# Designing a helical minibinder for a bacterial nuclease fold

An arginine projects from a strand in the middle of this binding site, with lysines on the loops nearby and hydrophobic side chains to either side. It belongs to our target, a bacterial protein of the PD-(D/E)XK nuclease superfamily, shown here as what may be a single domain.

Target sequence: MQVRFTQNQLTELFKASASKLFQKDVNSILDGVSEPMLCSRMAIYMENLFPDYKIEGNYYADTEFNRKQNGKVKTIIDDQMQVIRIKCDLLLHSRGEEVPDNLITVEMKKSSRPAFHKAADRKRLRAMTKKQDVYSTDGTTHPEHVCGYIIGIYMEIDKSKRTCLFEKYKGGDMIESWSLTF

Starting minibinder, 69 residues: SDLEQQLRELEHEAREAAEEFEIEYGGLQEIYRRTGDPKWAIIKRKARADHEEMQRNFRASIADLRRRL

Predicted complex (target, then binder):
């Protein structure tokens, strides 16, 4: 039995990428630059770190800001019979080219965002990290290309306190949280 | 200003959410029409209720930002 990527490996890649963000982009964060712009910078850092964390194969750090221009938002049905939009800020995935396909999904929020937005992000991360009990809107039981991420991360950036809260999701559950000061 | 940027972002997101809901709901109506399965009537009803709640939350947050400007 061989596991190609461990959750610890992926978590350490994510932490290194986030550390780069808070090292290089502090002034942009303090100036109120948007979550999509910060996610674009993190995507670059994440891909640059692939060799250091042995991310081999056709994997990409993609941002989802272009999905509004396409008008196409994929959805799934969760175990509560609720529709969840598959619209995450940053994805580490292979675009269907590798097994496993879906490695990391990230939601980023400024602390000033309304509580209902933050709750929606957390709900989405729970749904996207589940490997079962999730349905596509066409009625299949497991939408193989839109969920099943090994880990999900919720990031909440508080520029006034100069802190970031992180929550890690696996298998539909929040399993770890930590914070940093920047 | 920071509040003006937050307001514009929230107004944009409210419009985007409404557009996304129309596509999503139309898809659910089609599935229900095609299958007749009552579970899709439940899913449809929850999606509409969730959308209406989300839009109320957007309106409340937008109104709060406008008062603070």
């Amino acid at each position: 039995m061989q596991v190609r990527f461990t959750q610890n490996q992926l978590t350490e890649l994510f932490k290194a990428s986030a550390s780069k963000l808070f090292q290089k982009d502090v002034n942009s964060i303090l100036d109120g630059v948007s979550e999509p712009m910060l996610c674009s910078r993190m995507a670059i850092y994440m891909e640059n770190l692939f060799p250091d964390y042995k991310i081999e194969g056709n994997y990409y750090a993609d941002t989802e800001f272009n999905r509004k221009q396409n008008g196409k938002v994929k959805t799934i049905i969760d175990d509560q019979m609720q529709v969840i939009r598959i619209k995450c800020d940053l994805l580490l995935h292979s675009r269907g080219e590798e097994v496993p396909d879906n490695l990391i999904t990230v939601e980023m929020k400024k602390s000033s965002r309304p509580a209902f937005h933050k709750a929606a992000d957390r709900k989405r991360l729970r749904a996207m990290t589940k490997k079962q009990d999730v349905y596509s809107t066409d009625g299949t039981t497991h939408p193989e290309h839109v969920c099943g991420y090994i880990i999900g991360i919720y990031m909440e950036i508080d520029k006034s306190k100069r802190t970031c809260l992180f929550e890690k999701y696996k298998g539909g559950d929040m399993i770890e949280s930590w914070s940093l000061t920047f | 200003s920071d509040l003006e940027q937050q307001l514009r972002e929230l107004e944009h997101e409210a419009r985007e959410a409404a557009e996304e809901f129309e596509i999503e709901y139309g898809g659910l109506q089609e599935i229900y029409r095609r299958t007749g399965d009552p579970k899709w009537a439940i899913i449809k009803r929850k999606a509409r209720a969730d959308h209406e709640e989300m839009q109320r939350n957007f309106r409340a947050s937008i109104a709060d930002l406008r008062r603070r400007l």

All structures and outcomes here express a prediction model's judgment of the interface; none comes from an experiment.

The binder starts with two helices. In helix 1, E20 and E24 form salt bridges with that arginine, target R85, while E9 and E13 pair with target R113. In helix 2, W40, I42 and I43 cover the target's I77 and M81 patch, and N57 and F58 rest against target F116. Mutations always refer to the binder, and each variant is compared with the parent sequence, the best design up to that point.

## 1. I43L

I43L is predicted to be severely damaging. In the parent sequence, I43 nestles against target I77 and M81; with leucine, the model cannot place the binder reliably. The two side chains are equally large but branch at different carbons, so this patch probably demands a particular shape as well as hydrophobicity.

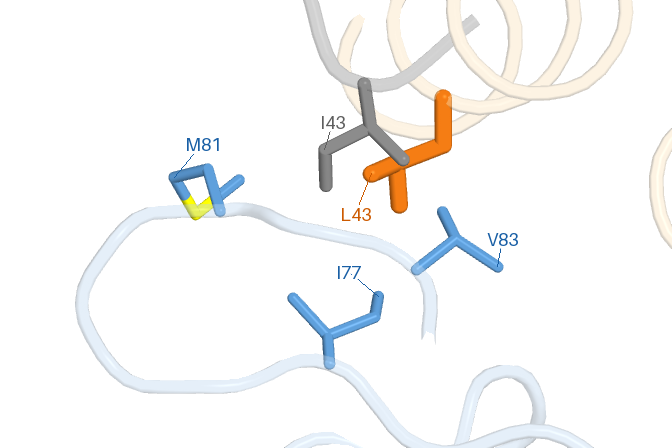
I43L beside target I77, M81 and V83, with the old side chain gray, the new one orange and target residues blue. The close-ups each come from a single predicted structure, whose polar contacts are dashed; some don't hold up in repeat predictions, and the text doesn't count them.

## 2. E20W + N57F

With E20W + N57F, the modelled interaction gets much weaker. Binder E20 lies against target V73 and pairs with R85 and K87, while binder N57 touches target F116. The variant has no trustworthy docked arrangement. Putting a bulky ring among those basic residues is a plausible cause, but N57F could also be responsible.

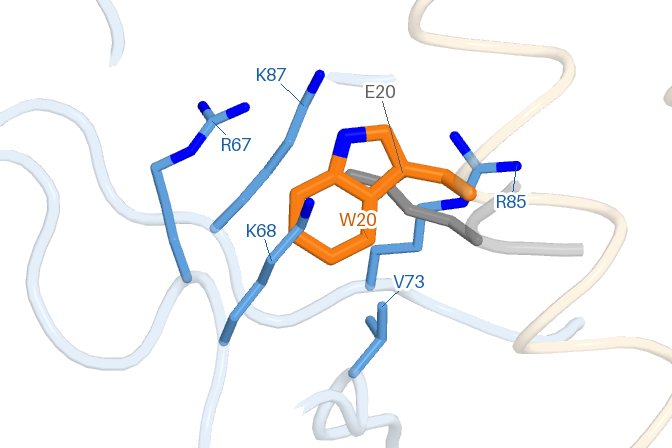
E20W with target R67, K68, V73, R85 and K87.

## 3. Q5E

Q5E is predicted to be tolerated, and the parent sequence stays. Binder Q5, near the start of helix 1, has no consistent partner here, and glutamate only grazes target G32. Little is lost or gained at this edge.

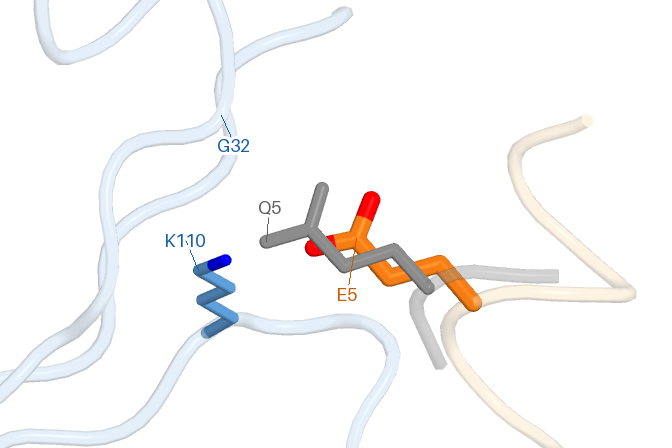
Q5E near target G32 and K110.

## 4. E24Y + A47I + D50H

The prediction for E24Y + A47I + D50H is heavy damage. Binder E24 normally touches target V83 and forms a salt bridge with R85; binder A47 and D50 just brush target V83 and Q82, respectively. No dependable complex emerges after the change. Lost charge pairing or crowding by larger side chains could explain this, and the three mutations cannot be separated.

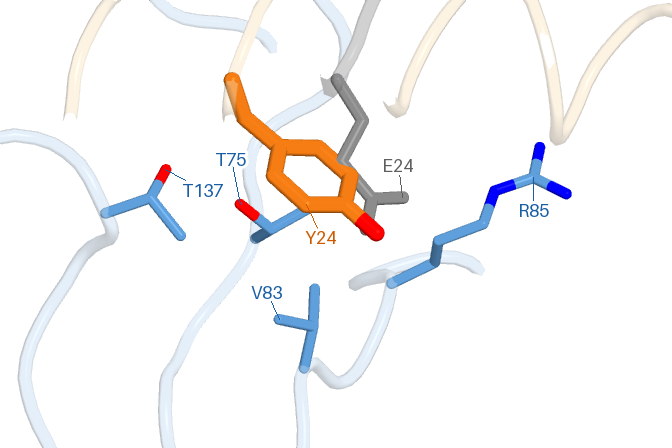
E24Y with target T75, V83, R85 and T137.

## 5. E20D + D37N + K44L

E20D + D37N + K44L is predicted to be advantageous and becomes the parent sequence. The shorter acid at position 20 keeps its salt bridge to target K87, gains one to K68, and now lies against R85 without pairing with it. Binder E24 picks up packing with target T75 and R85, while E24 and L28 both leave target V83.

Neither position 37, in the binder's loop, nor position 44, in helix 2, has a lasting target contact before or after. A better fit of aspartate among the lysines is therefore an attractive explanation, though it is not tested alone.

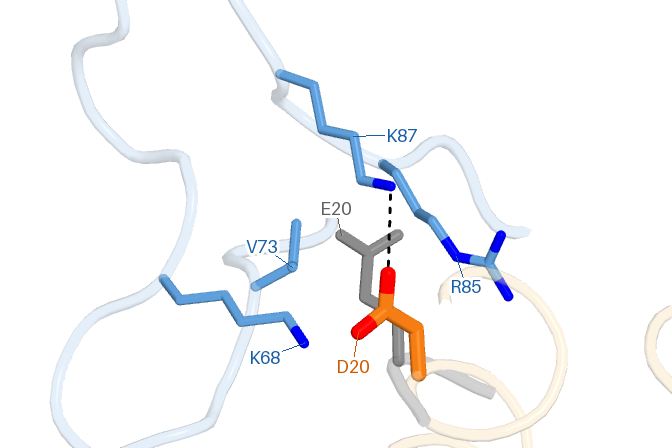
E20D among target K68, V73, R85 and K87.

## 6. E11L

E11L leaves the modelled interaction essentially unchanged and is not kept. Neither side chain at this helix 1 position engages the target, so the extra hydrophobic surface has no partner.

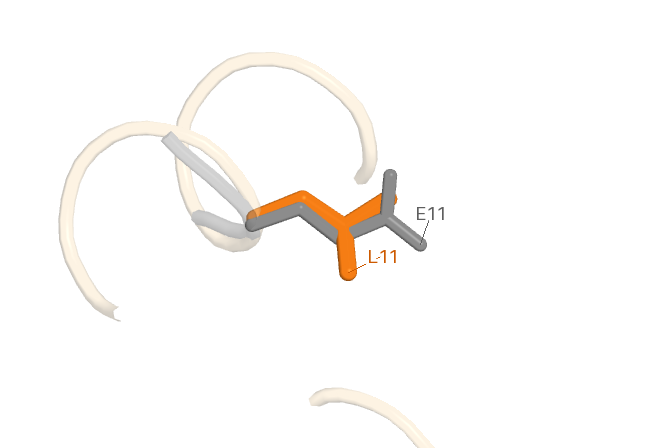
E11L, with no target residue close enough to draw.

## 7. F58N

The model treats F58N as tolerated, and the parent sequence retains phenylalanine. Binder F58 lies against F116 and H117 on a target helix, whereas asparagine makes a hydrogen bond to H117. Farther away, binder Q6 gains contact with target S112, and binder E9 adds a salt bridge to target K110 and packing with R113. These gains may offset the loss of the ring.

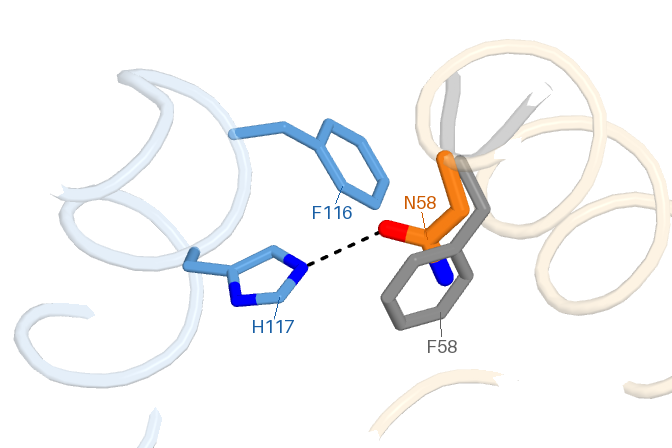
F58N beside target F116 and H117.

## 8. I43M

I43M makes the modelled interaction far weaker. Isoleucine's fit against target I77 and M81 gives way to an uncertain placement of the whole binder. Flexible methionine, like leucine, lacks a branch next to the backbone, which supports the inference that isoleucine's shape matters here.

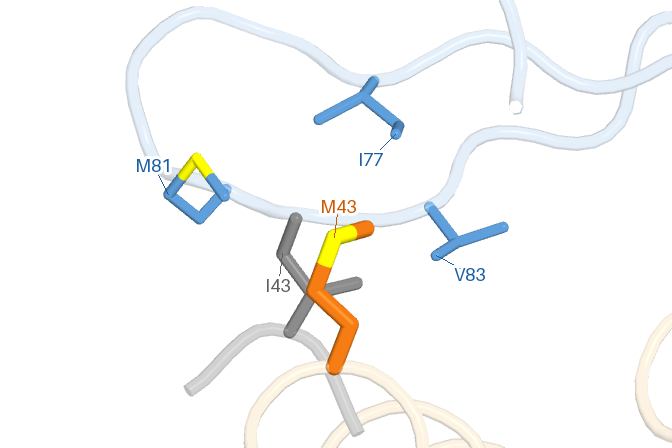
I43M with target I77, M81 and V83.

## 9. E16R

E16R is predicted to be damaging. Binder E16 only skims target K68 and K87, but arginine brings a positive charge close to target R67 and K87. The salt bridge from binder D20 to target K68 also disappears. Repulsion is the likely cause: even a lightly engaged position feels the surrounding charge.

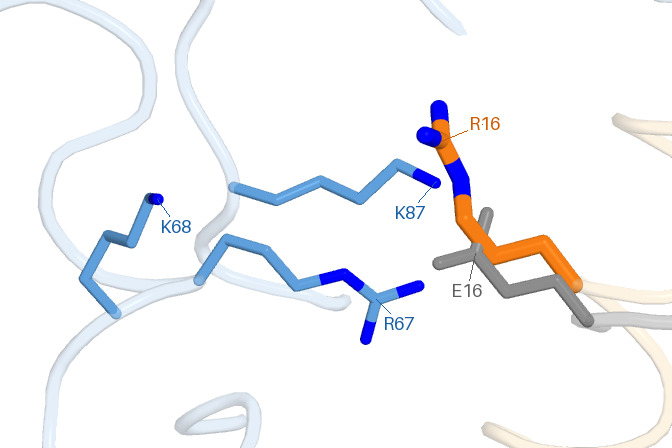
E16R near target R67, K68 and K87.

## 10. D20R + I23Q

The modelled interaction weakens with D20R + I23Q. Position 20 gives up its salt bridges to target K68 and K87 and sets a positive charge beside target R85. Glutamine at 23 loses isoleucine's contact with target K72, and the backbone of binder A17 no longer hydrogen-bonds to R85. Both charge reversal and lost packing may contribute.

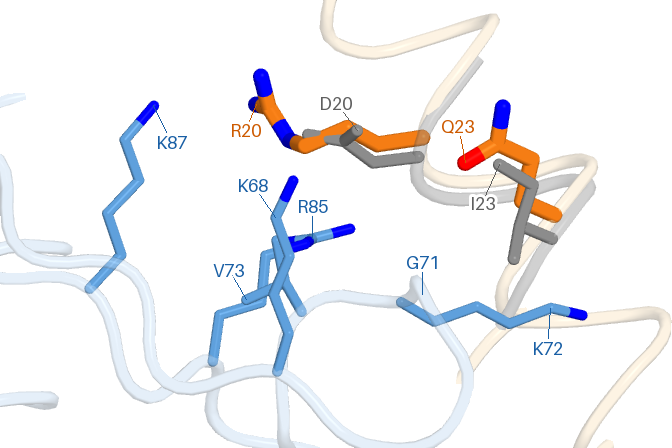
D20R + I23Q with target K68, K72, V73, R85 and K87.

## 11. A17D + W40Y

For A17D + W40Y the prediction is advantageous, and both mutations pass into the parent sequence. Aspartate at 17 keeps the backbone hydrogen bond to target R85 and adds a salt bridge to it. In helix 2, tryptophan's packing against target I77, D138 and G139 is replaced by a hydrogen bond from tyrosine to the backbone of target T137. An acid suits the arginine, and a hydroxyl suits an exposed loop backbone, so either mutation or both could supply the gain.

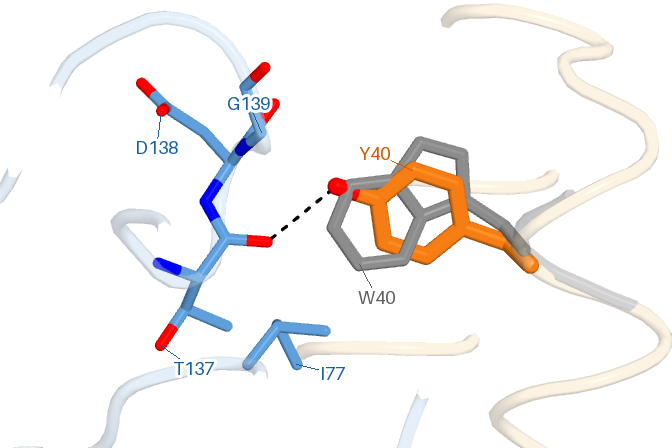
W40Y beside target I77, T137, D138 and G139.

## 12. E13D

E13D strengthens the modelled interaction and is carried forward. Both acids pair with target R113, but aspartate also rests against target H117. Binder Q6 gains contact with target S112, and binder E9 adds a salt bridge to target K110 and packing with R113. Meanwhile, target R85 loses its hydrogen bond to the binder's D17 backbone and its packing with E24.

Charge is unchanged, so the shorter side chain probably lets helix 1 seat more favorably. The same Q6 and E9 contacts appear with F58N without benefit, so they may not be the whole explanation.

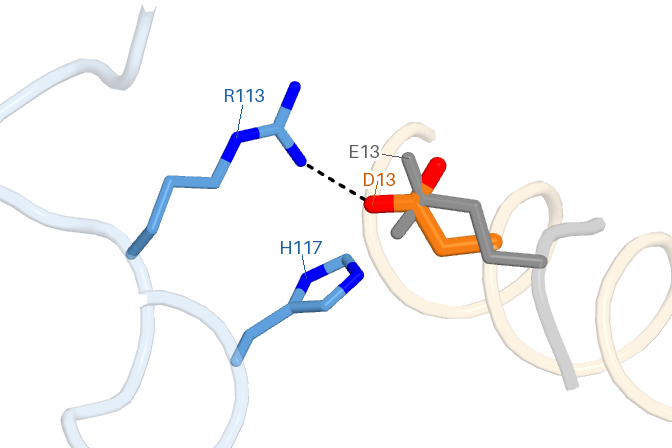
E13D with target R113 and H117.

## 13. L44K

Restoring lysine with L44K is predicted to be tolerated, and the parent sequence keeps leucine. Neither residue has a persistent target contact. This suggests that K44L contributes little to the gain in variant 5.

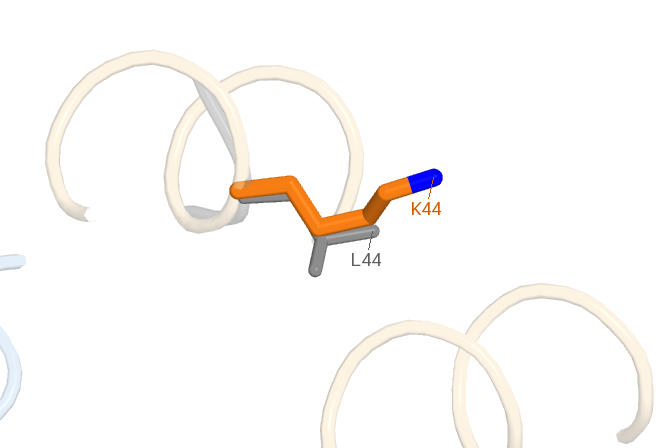
L44K, with no target residue near enough to show.

## 14. Q5E + Q6K

Together, Q5E + Q6K are predicted to be damaging. Binder Q5 now hydrogen-bonds to the backbone of target G32, and glutamate trades this for a salt bridge to target K110. Lysine at 6 preserves the contact with target S112. Elsewhere, binder L28 gains contact with target T137, but binder D2 loses its salt bridge to target K159, and Y40 lets go of target D138.

A new salt bridge evidently does not guarantee a gain. Q5E alone is neutral in an earlier parent sequence, but its contacts differ here, so Q6K cannot simply take the blame.

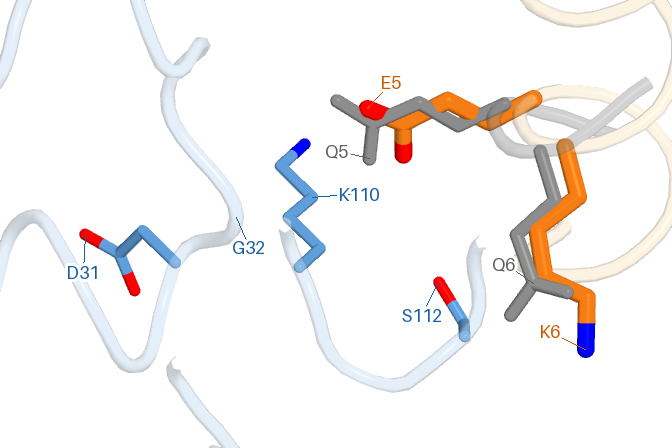
Q5E + Q6K near target D31, G32, K110 and S112.

## 15. E9R + L28V

E9R + L28V yields a weaker modelled interaction. Binder E9 pairs with target K110 and R113; arginine puts a like charge beside both. It hydrogen-bonds to the backbone of target G32, but binder Q5 loses that same bond. Position 28 is marginal with either side chain, and binder Y40 loses contacts with target D138 and G139 as binder I31 gains one with D138. Charge reversal seems the likeliest cause, although it is not isolated.

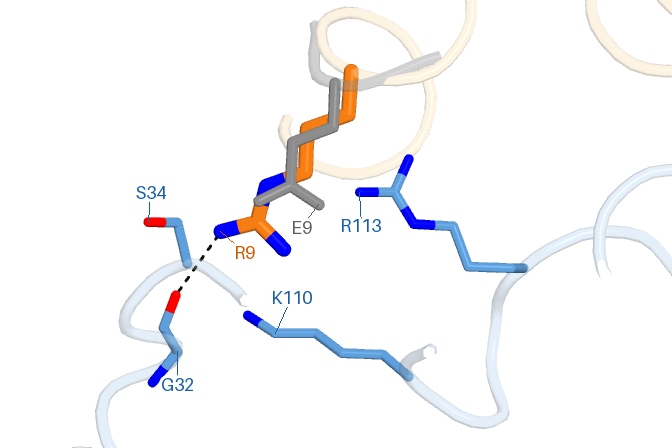
E9R with target G32, S34, K110 and R113.

## 16. E16D + D20N + F58N

E16D + D20N + F58N is predicted to be tolerated and does not replace the parent sequence. Position 16 switches its salt bridge from target R67 to K87. Asparagine at 20 stays against target R85 but loses the K68 and K87 salt bridges, while asparagine at 58 touches target F116 and hydrogen-bonds to H117. Some packing by binder I23, E24 and Y40 is also lost. Position 20 can thus be neutral in this setting, perhaps because D16 takes over pairing with target K87.

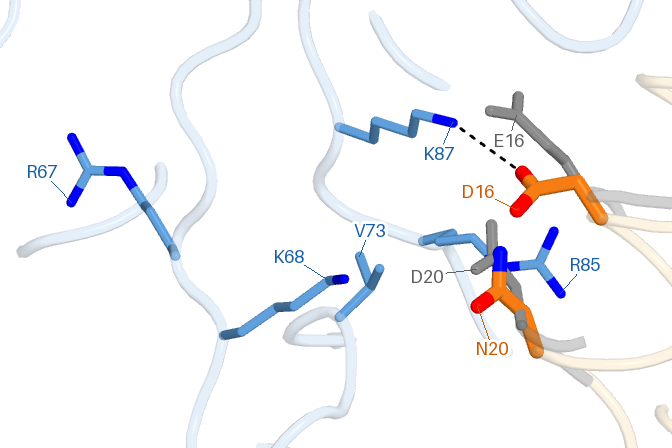
D20N and E16D among target R67, K68, V73, R85 and K87.

## What this target wants

The best design is variant 12, carrying E13D + A17D + E20D + D37N + W40Y + K44L. Its interface is modelled with confidence, and its predicted interaction is much stronger than that of the starting design.

Final sequence: SDLEQQLRELEHDAREDAEDFEIEYGGLQEIYRRTGNPKYAIILRKARADHEEMQRNFRASIADLRRRL

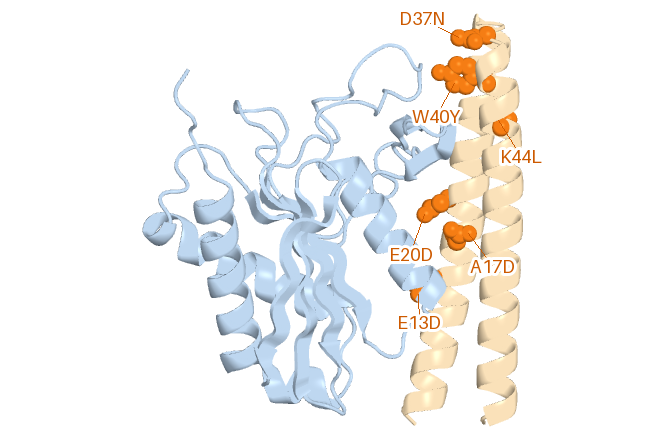
The final complex, with the target pale blue, the binder pale orange and side chains that differ from the start as orange spheres.

The predictions favor an acidic face on helix 1. Binder E9 and D13 meet the target's K110 and R113 region, D17 and E24 meet target R85, and E16, E19 and D20 meet the cluster of target R67, K68 and K87. Aspartate is preferred to glutamate at 13, and possibly at 20.

On helix 2, they favor isoleucine at 43, against target I77 and M81, with I42 alongside. Tyrosine at 40 appears to suit the backbone of the target loop from T137 to G139. Position 58 accepts either phenylalanine or asparagine beside target F116 and H117, and positions 11 and 44 are indifferent to the mutations tried.

The predictions argue against leucine or methionine at 43 and arginine at 16. From combined mutations, and so less firmly, they also discourage arginine at 9 or 20 and large aromatic side chains at 20 or 24.